Biochemist: What does the starting design look like? The target is an HTH marR-type domain-containing protein from Anaerolineales, possibly just one domain of it.

Target: MSDDLSVEAYLYHHFHTIYVLLDDGDKRTFKQLDLTFTQYNFLRTLDAANADSLTVSEAAKILLCTRGNITRLVKRLEKSNLVRLGNDAHDQRLVRITLTAKGQGKFEQARQLHNASIQRRMAAFTPEQRQQLIDLTATAVRLLQADLATKTS

Starting minibinder, 91 residues: MDAEFREQLQELVEVMKEILESGEVKDPEARKIIEEMIELIEEYIEDNPDSDDVEIEFLKKLNDLDDELSALIRLTNPSALFKIKFQVNQL

This is the structural model for those sequences.
């Protein structure tokens, strides 16, 4: 199987290779701050929310995961003093998760490192190569979306 | 532990066992790491610990093994690696 080298298989293989290389680079970046990607994404979601806070149910909806997953993640972040738990002002049965000052600072550091990493890694291409990649990957997105939209049995 | 977390862990074990059984990952070192990941998860499920510190250490060990696996097969078996990384990143 890995020896089958049709042009289509090669192209498909390269997309997965690109994904895992991007993921490895992101993990390297977040490890500098003792964060996982999931922790970073949660902090980013809280930072974007009103008053830097969300209920557990709101976070689960935004992050497309279960309330149990959010609870476990929040426990880990609370232990690091990156978030704090409280009751919702309007419904005291609801747990509300708020960024601490430490959590806000950690997120800002992580965002800056992540943005710098993206810029550095994408700047390795020439401007012409970046434009070609943008055009070709945009075409790939359209064609793959169109394929998913076709009816299959 | 939470039923949903247990199901996520069990699904990851199934994915990794299928990868081993298919023979698509041939590198003995990579196969050993996949087996270590399976063992780590199955032991965690069986122990069913009630400690946040134990859970944190488990997840760190699992992510370290995922990083080690990636370094070995990201260029040779990116599709198999993608399936594992996708599940690990959900935890």
């Amino acid at each position: 199987m890995s020896d089958d080298l049709s042009v289509e298989a090669y192209l498909y293989h390269h997309f997965h290779t690109i994904y895992v290389l991007l993921d490895d680079g992101d993990k390297r970046t977040f490890k500098q701050l003792d964060l996982t990607f999931t922790q970073y994404n949660f902090l980013r979601t809280l930072d974007a929310a009103n008053a830097d806070s969300l209920t557990v149910s709101e976070a689960a909806k935004i992050l497309l995961c279960t309330r149990g997953n959010i609870t476990r993640l929040v426990k880990r972040l609370e232990k690091s003093n990156l978030v704090r738990l409280g009751n919702d002002a309007h419904d005291q049965r609801l747990v509300r998760i708020t960024l601490t000052a430490k959590g806000q600072g950690k997120f800002e550091q992580a965002r800056q490192l992540h943005n710098a990493s993206i810029q550095r890694r994408m700047a390795a291409f020439t401007p012409e190569q970046r434009q070609q990649l943008i055009d070709l990957t945009a075409t790939a997105v359209r064609l793959l979306q169109a394929d998913l939209a076709t009816k299959t049995s | 532990m939470d039923a949903e977390f247990r199901e996520q862990l069990q699904e990851l074990v199934e994915v990794m066992k299928e990868i081993l059984e298919s023979g698509e990952v041939k590198d003995p070192e990579a196969r050993k790491i996949i087996e270590e990941m399976i063992e780590l998860i199955e032991e965690y499920i069986e122990d069913n610990p009630d400690s946040d510190d134990v859970e944190i250490e488990f997840l760190k060990k699992l992510n370290d093994l995922d990083d080690e696996l990636s370094a070995l097969i990201r260029l040779t078996n990116p599709s198999a690696l993608f399936k594992i990384k996708f599940q690990v990143n959900q935890l």

Structural biologist: The structures and outcomes here are all computational predictions, likely to hold but not verified by measurement. The binder's helix 3 offers acidic side chains to the target's K27, K31, R76 and K79, and meets target D24 with S70 and R74. Helix 4 lays P78, L81 and F82 against the target's H16, T17, Y19 and V20. Near the binder's N-terminus, D2 and F5 meet target R72. Each step is compared with the incumbent, the best design so far.

Biochemist: The first step combines N63D in helix 3 and K85R in helix 4. What happens?

Structural biologist: The modelled interface improves, and both mutations are carried forward. N63 only grazes target K27, whereas D63 forms salt bridges with K27 and K31. R85 keeps the lysine's bridges to target D23 and D24 but loses its contact with V20. An acid between lysines makes chemical sense, though neither mutation can be credited alone.

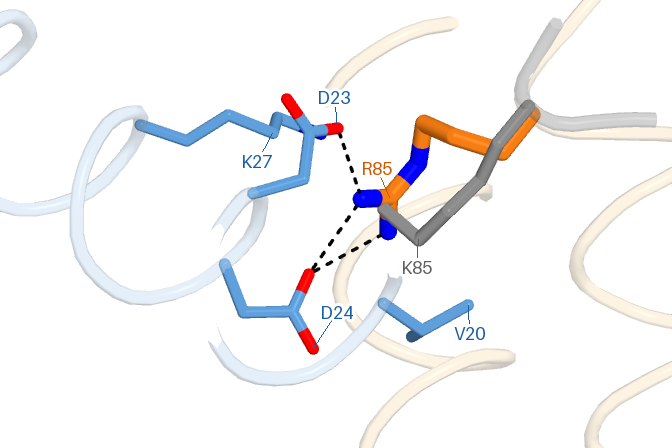
K85R near target V20, D23, D24 and K27, with the old side chain gray, the new one orange and target residues blue. Only one of the repeated predictions is pictured each time, with dashes for its possible hydrogen bonds; the text follows the consensus of the predictions, so the two can differ.

Biochemist: What about D66Q in helix 3 with P78L in helix 4?

Structural biologist: Predicted affinity is much lower. Q66 gives up the salt bridge to target K27. L78 touches target T17 and V20 where proline touched H16 and T17, and binder S79 loses its hydrogen bonds to H13 and H16. Either mutation could be responsible.

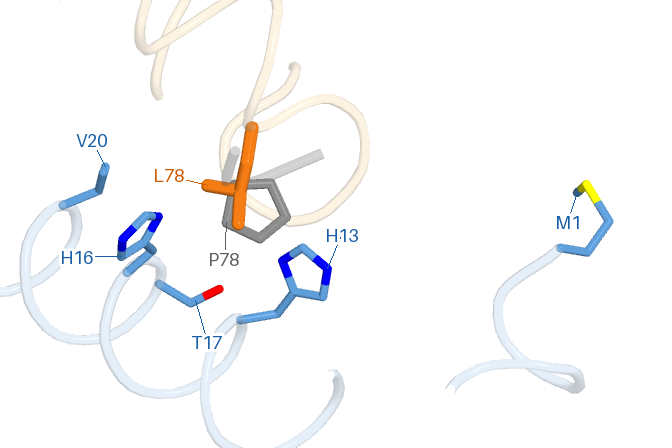
P78L with target M1, H13, H16, T17 and V20.

Biochemist: And S70K in helix 3, with L91Y at the C-terminus?

Structural biologist: That pair is computed to be highly unfavorable. K70 replaces serine's hydrogen bond to target D24 with a salt bridge, but brings positive charge near target K27. Y91 keeps the backbone hydrogen bond to target R76. Elsewhere, binder D64 loses its bridge to K31.

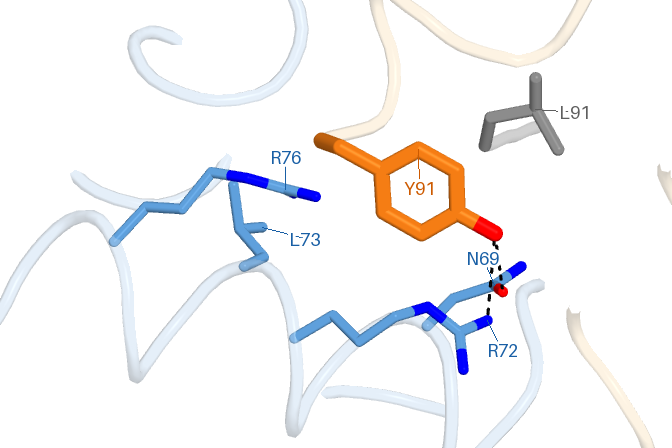
L91Y with target N69, R72, L73 and R76, the old binder laid onto the new pose.

Biochemist: Next come F5I in helix 1 and E55K in helix 3.

Structural biologist: They are predicted to be severely deleterious, and the binder can no longer be placed reliably. In the incumbent, F5 rests against target R72 and E55 pairs with R76. Losing an aromatic face beside one arginine could hurt, as could putting a positive charge beside the other.

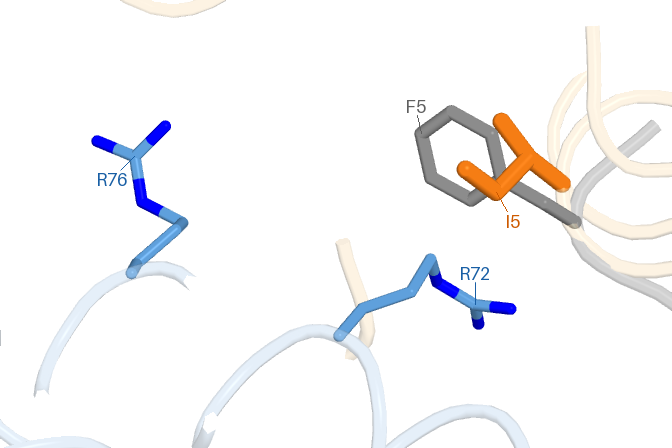
F5I with target R72 and R76.

Biochemist: How does D66Y fare?

Structural biologist: The modelled interaction gets weaker. Tyrosine only brushes target D24 and K27, and binder N89 loses a hydrogen bond to D23. An uncharged ring presumably cannot replace the aspartate's salt bridge to K27.

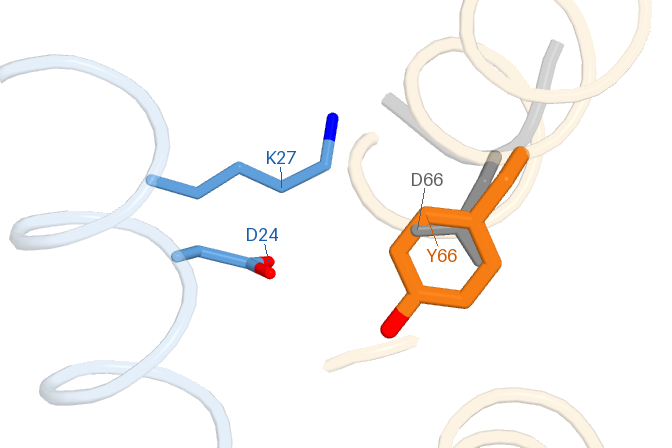
D66Y with target D24 and K27.

Biochemist: What does S70K do alone?

Structural biologist: The modelled interface deteriorates sharply, so this mutation is damaging even without L91Y. Lysine again bridges to target D24, while binder D64 loses K31 and P78 loses H16. I infer that a long, charged side chain disturbs the fit where a small hydroxyl sits comfortably.

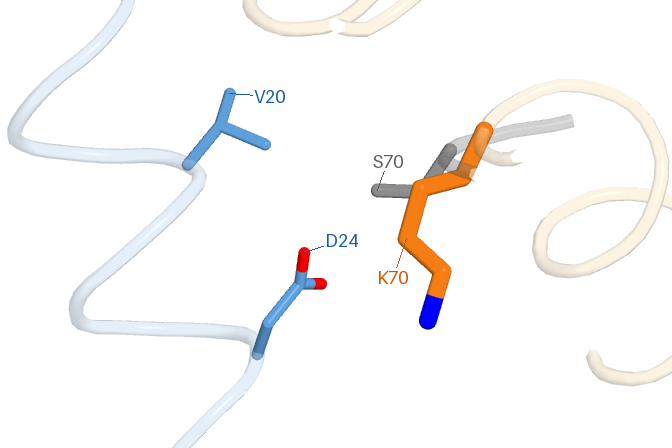
S70K with target V20 and D24.

Biochemist: What about D52V in helix 3?

Structural biologist: It is predicted to be beneficial, and it joins the incumbent. D52 has a salt bridge with target K75. Valine gives that up but nestles against K75, R76 and K79, and binder I56 gains contact with R76. Lysine and arginine have long hydrocarbon stems, which probably give valine a nonpolar surface to cover.

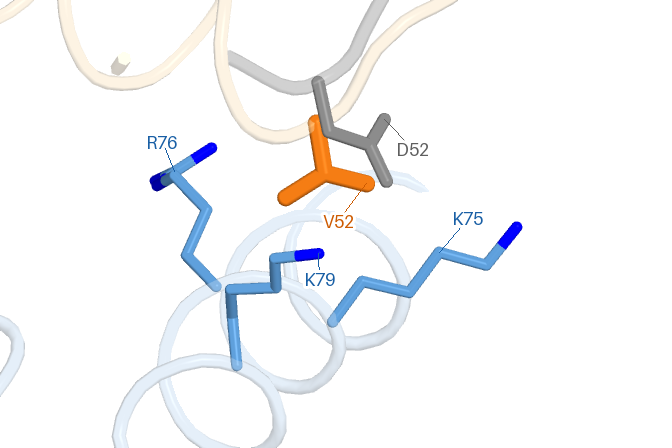
D52V with target K75, R76 and K79.

Biochemist: And D66N?

Structural biologist: Predicted affinity is lower. Asparagine is nearly the same shape as aspartate, yet it hardly reaches target K27 and the salt bridge is gone. That points to the charge as what matters here.

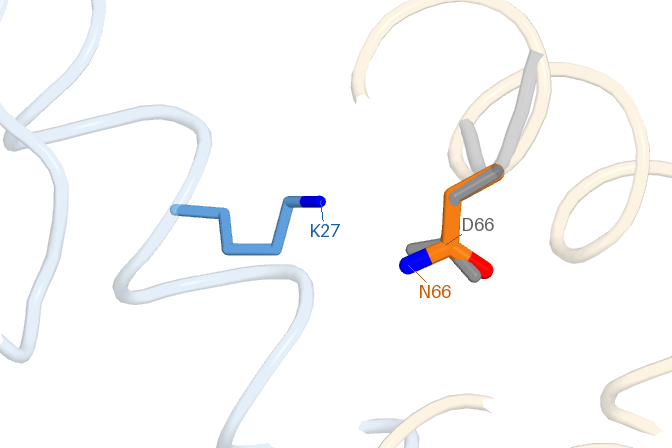
D66N with target K27.

Biochemist: The next step pairs L81A with R85K, both in helix 4.

Structural biologist: The result is computed to be very unfavorable, with no dependable binding pose. In the incumbent, L81 covers target V20 and R85 bridges to D23 and D24. Lysine made those bridges in the starting design, so I suspect the loss of leucine's nonpolar bulk, though this step doesn't separate the mutations.

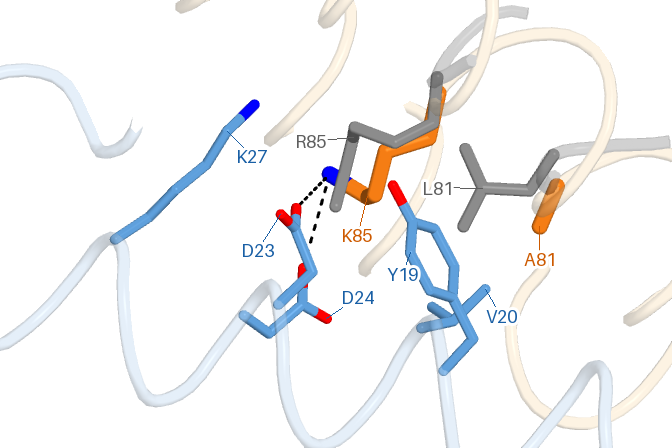
R85K and L81A with target Y19, V20, D23, D24 and K27.

Biochemist: What happens with L91Q?

Structural biologist: The modelled interaction gets far weaker, and the binder's position becomes uncertain. L91 hydrogen-bonds to target R76 through its backbone, which glutamine could also do, so the contacts don't explain this.

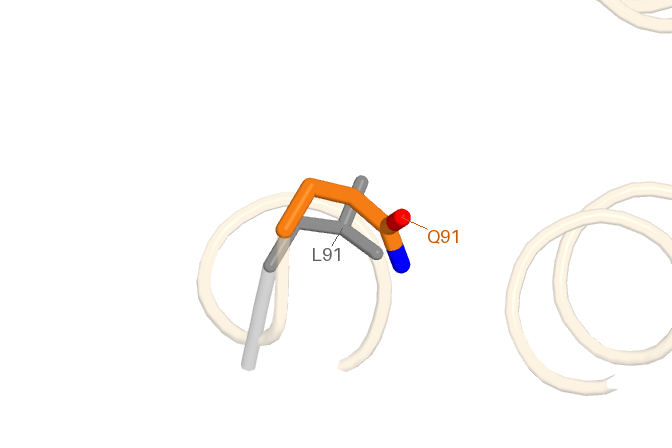
L91Q, with no target residue close enough to be drawn.

Biochemist: How about D2E in the N-terminal loop, together with E55L?

Structural biologist: The modelled interface deteriorates. E2 preserves the salt bridge to target R72, but L55 abandons the one to R76 and leans on R72 instead. Binder E4 also loses its bridge to R72, Q8 its hydrogen bond to N69, and V52 its contact with R76. Removing the acid at 55 is a plausible cause, but it isn't isolated.

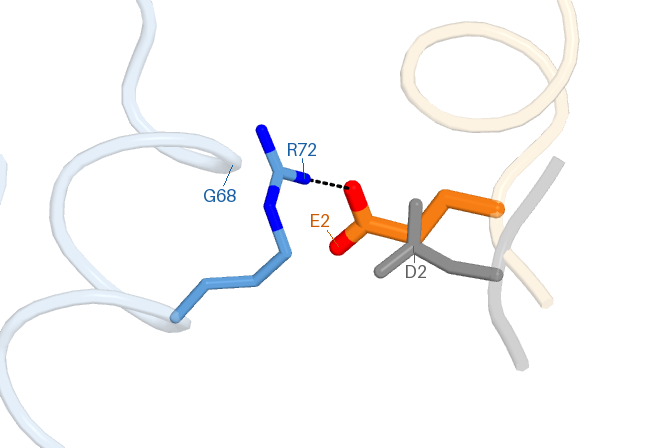
D2E with target G68 and R72.

Biochemist: And N89R, in helix 4?

Structural biologist: That is predicted to be neutral, so the incumbent stays. N89 only skims target Y19, D23 and T38, while arginine bridges to D23 and touches F37. The added contacts bring no evident gain, perhaps because binder R85 already pairs with D23.

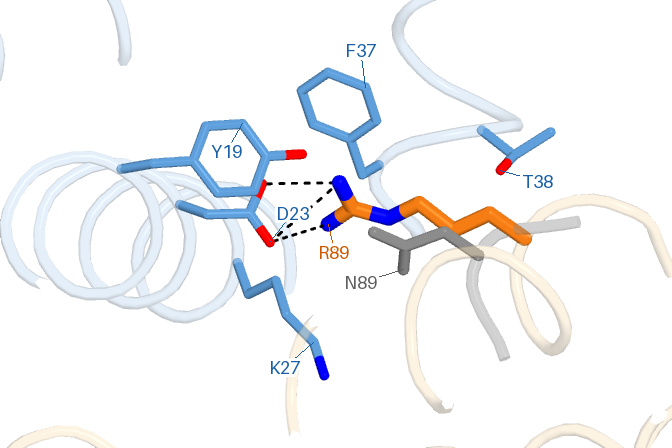
N89R with target Y19, D23, K27, F37 and T38.

Biochemist: What if D63N is combined with D67S in helix 3?

Structural biologist: Predicted affinity is about the same, and neither is kept. Both aspartates bridge to target K27 and K31. N63 makes only a hydrogen bond to K27, S67 has no lasting contact, and binder D66 loses its bridge too. New contacts may compensate: binder R74 with L21, R85 with K27 and N89 with Y19. Still, it cautions against treating any salt bridge here as indispensable.

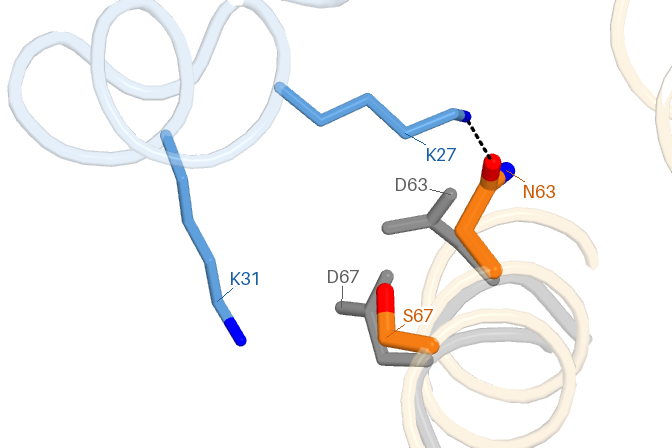
D63N and D67S with target K27 and K31.

Biochemist: What does D66R do?

Structural biologist: It is computed to be unfavorable. Arginine reaches target D23 and D24, but puts a positive charge against K27, the aspartate's partner, and binder D63 loses its bridge to K31. Like the other replacements at 66, it removes the negative charge, which may be the common cost.

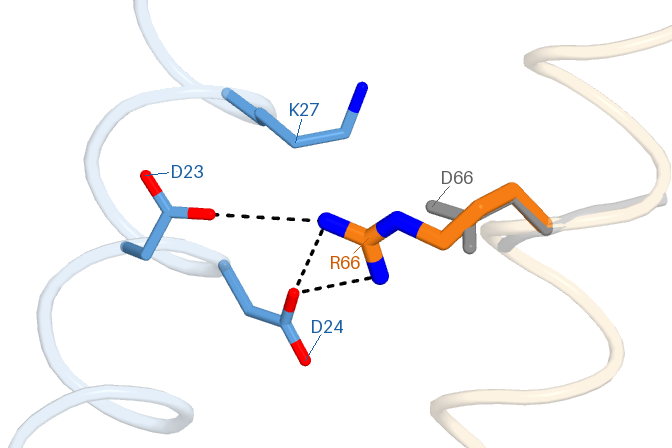
D66R with target D23, D24 and K27.

Biochemist: And D53Q in helix 3?

Structural biologist: The modelled interaction is essentially unchanged, and the incumbent stands. The salt bridge to target K79 fades to a glancing contact, while binder N89 gains a hydrogen bond to Y19. That bridge seems dispensable.

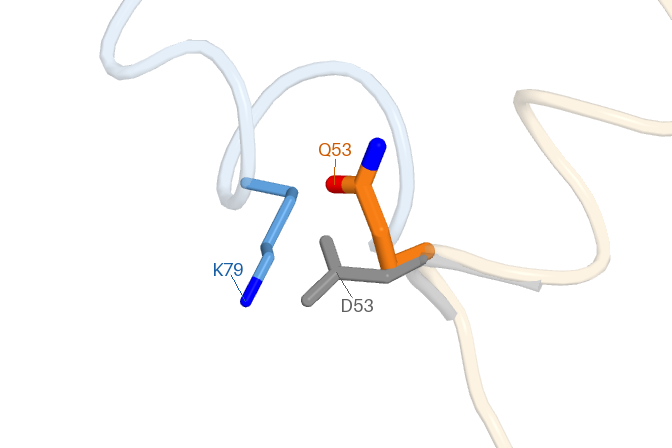
D53Q with target K79.

Biochemist: Which design comes out best overall?

Structural biologist: The one carrying D52V, N63D and K85R. Its interface is confidently modelled, and its predicted affinity is much higher than the starting design's.

Final design: MDAEFREQLQELVEVMKEILESGEVKDPEARKIIEEMIELIEEYIEDNPDSVDVEIEFLKKLDDLDDELSALIRLTNPSALFKIRFQVNQL

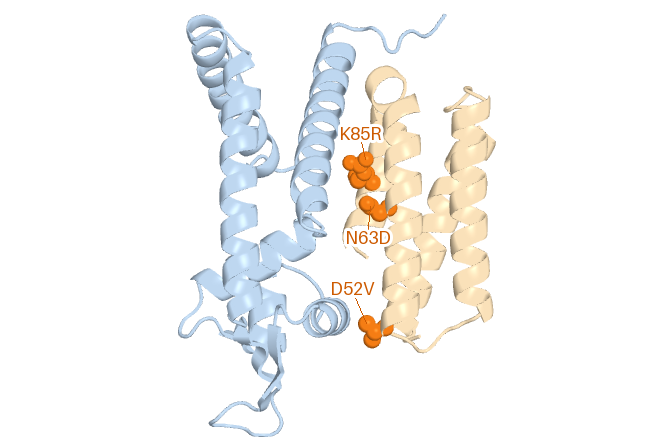
The final complex, with the target pale blue, the binder pale orange and side chains that differ from the start as orange spheres.

Biochemist: So what does this target want from a binder?

Structural biologist: The predictions favor a helix 3 that meets the target's basic residues in different ways: valine at binder position 52 against the stems of K75, R76 and K79, and aspartate at 66 facing K27. Position 70 does better with serine than lysine beside target D24. In helix 4, they favor a basic residue at 85 for target D23 and D24. They also favor keeping the C-terminal leucine at 91, for unclear reasons.

Keeping binder F5 against R72, E55 against R76, P78 against H16 and T17, and L81 against V20 also looks prudent, though these are only changed in pairs. There is more latitude at 53 and 89, and at 63 and 67 together. Avoid replacing the aspartate at 66, or adding a salt bridge for its own sake: those from K70, R66 and R89 bring no predicted gain.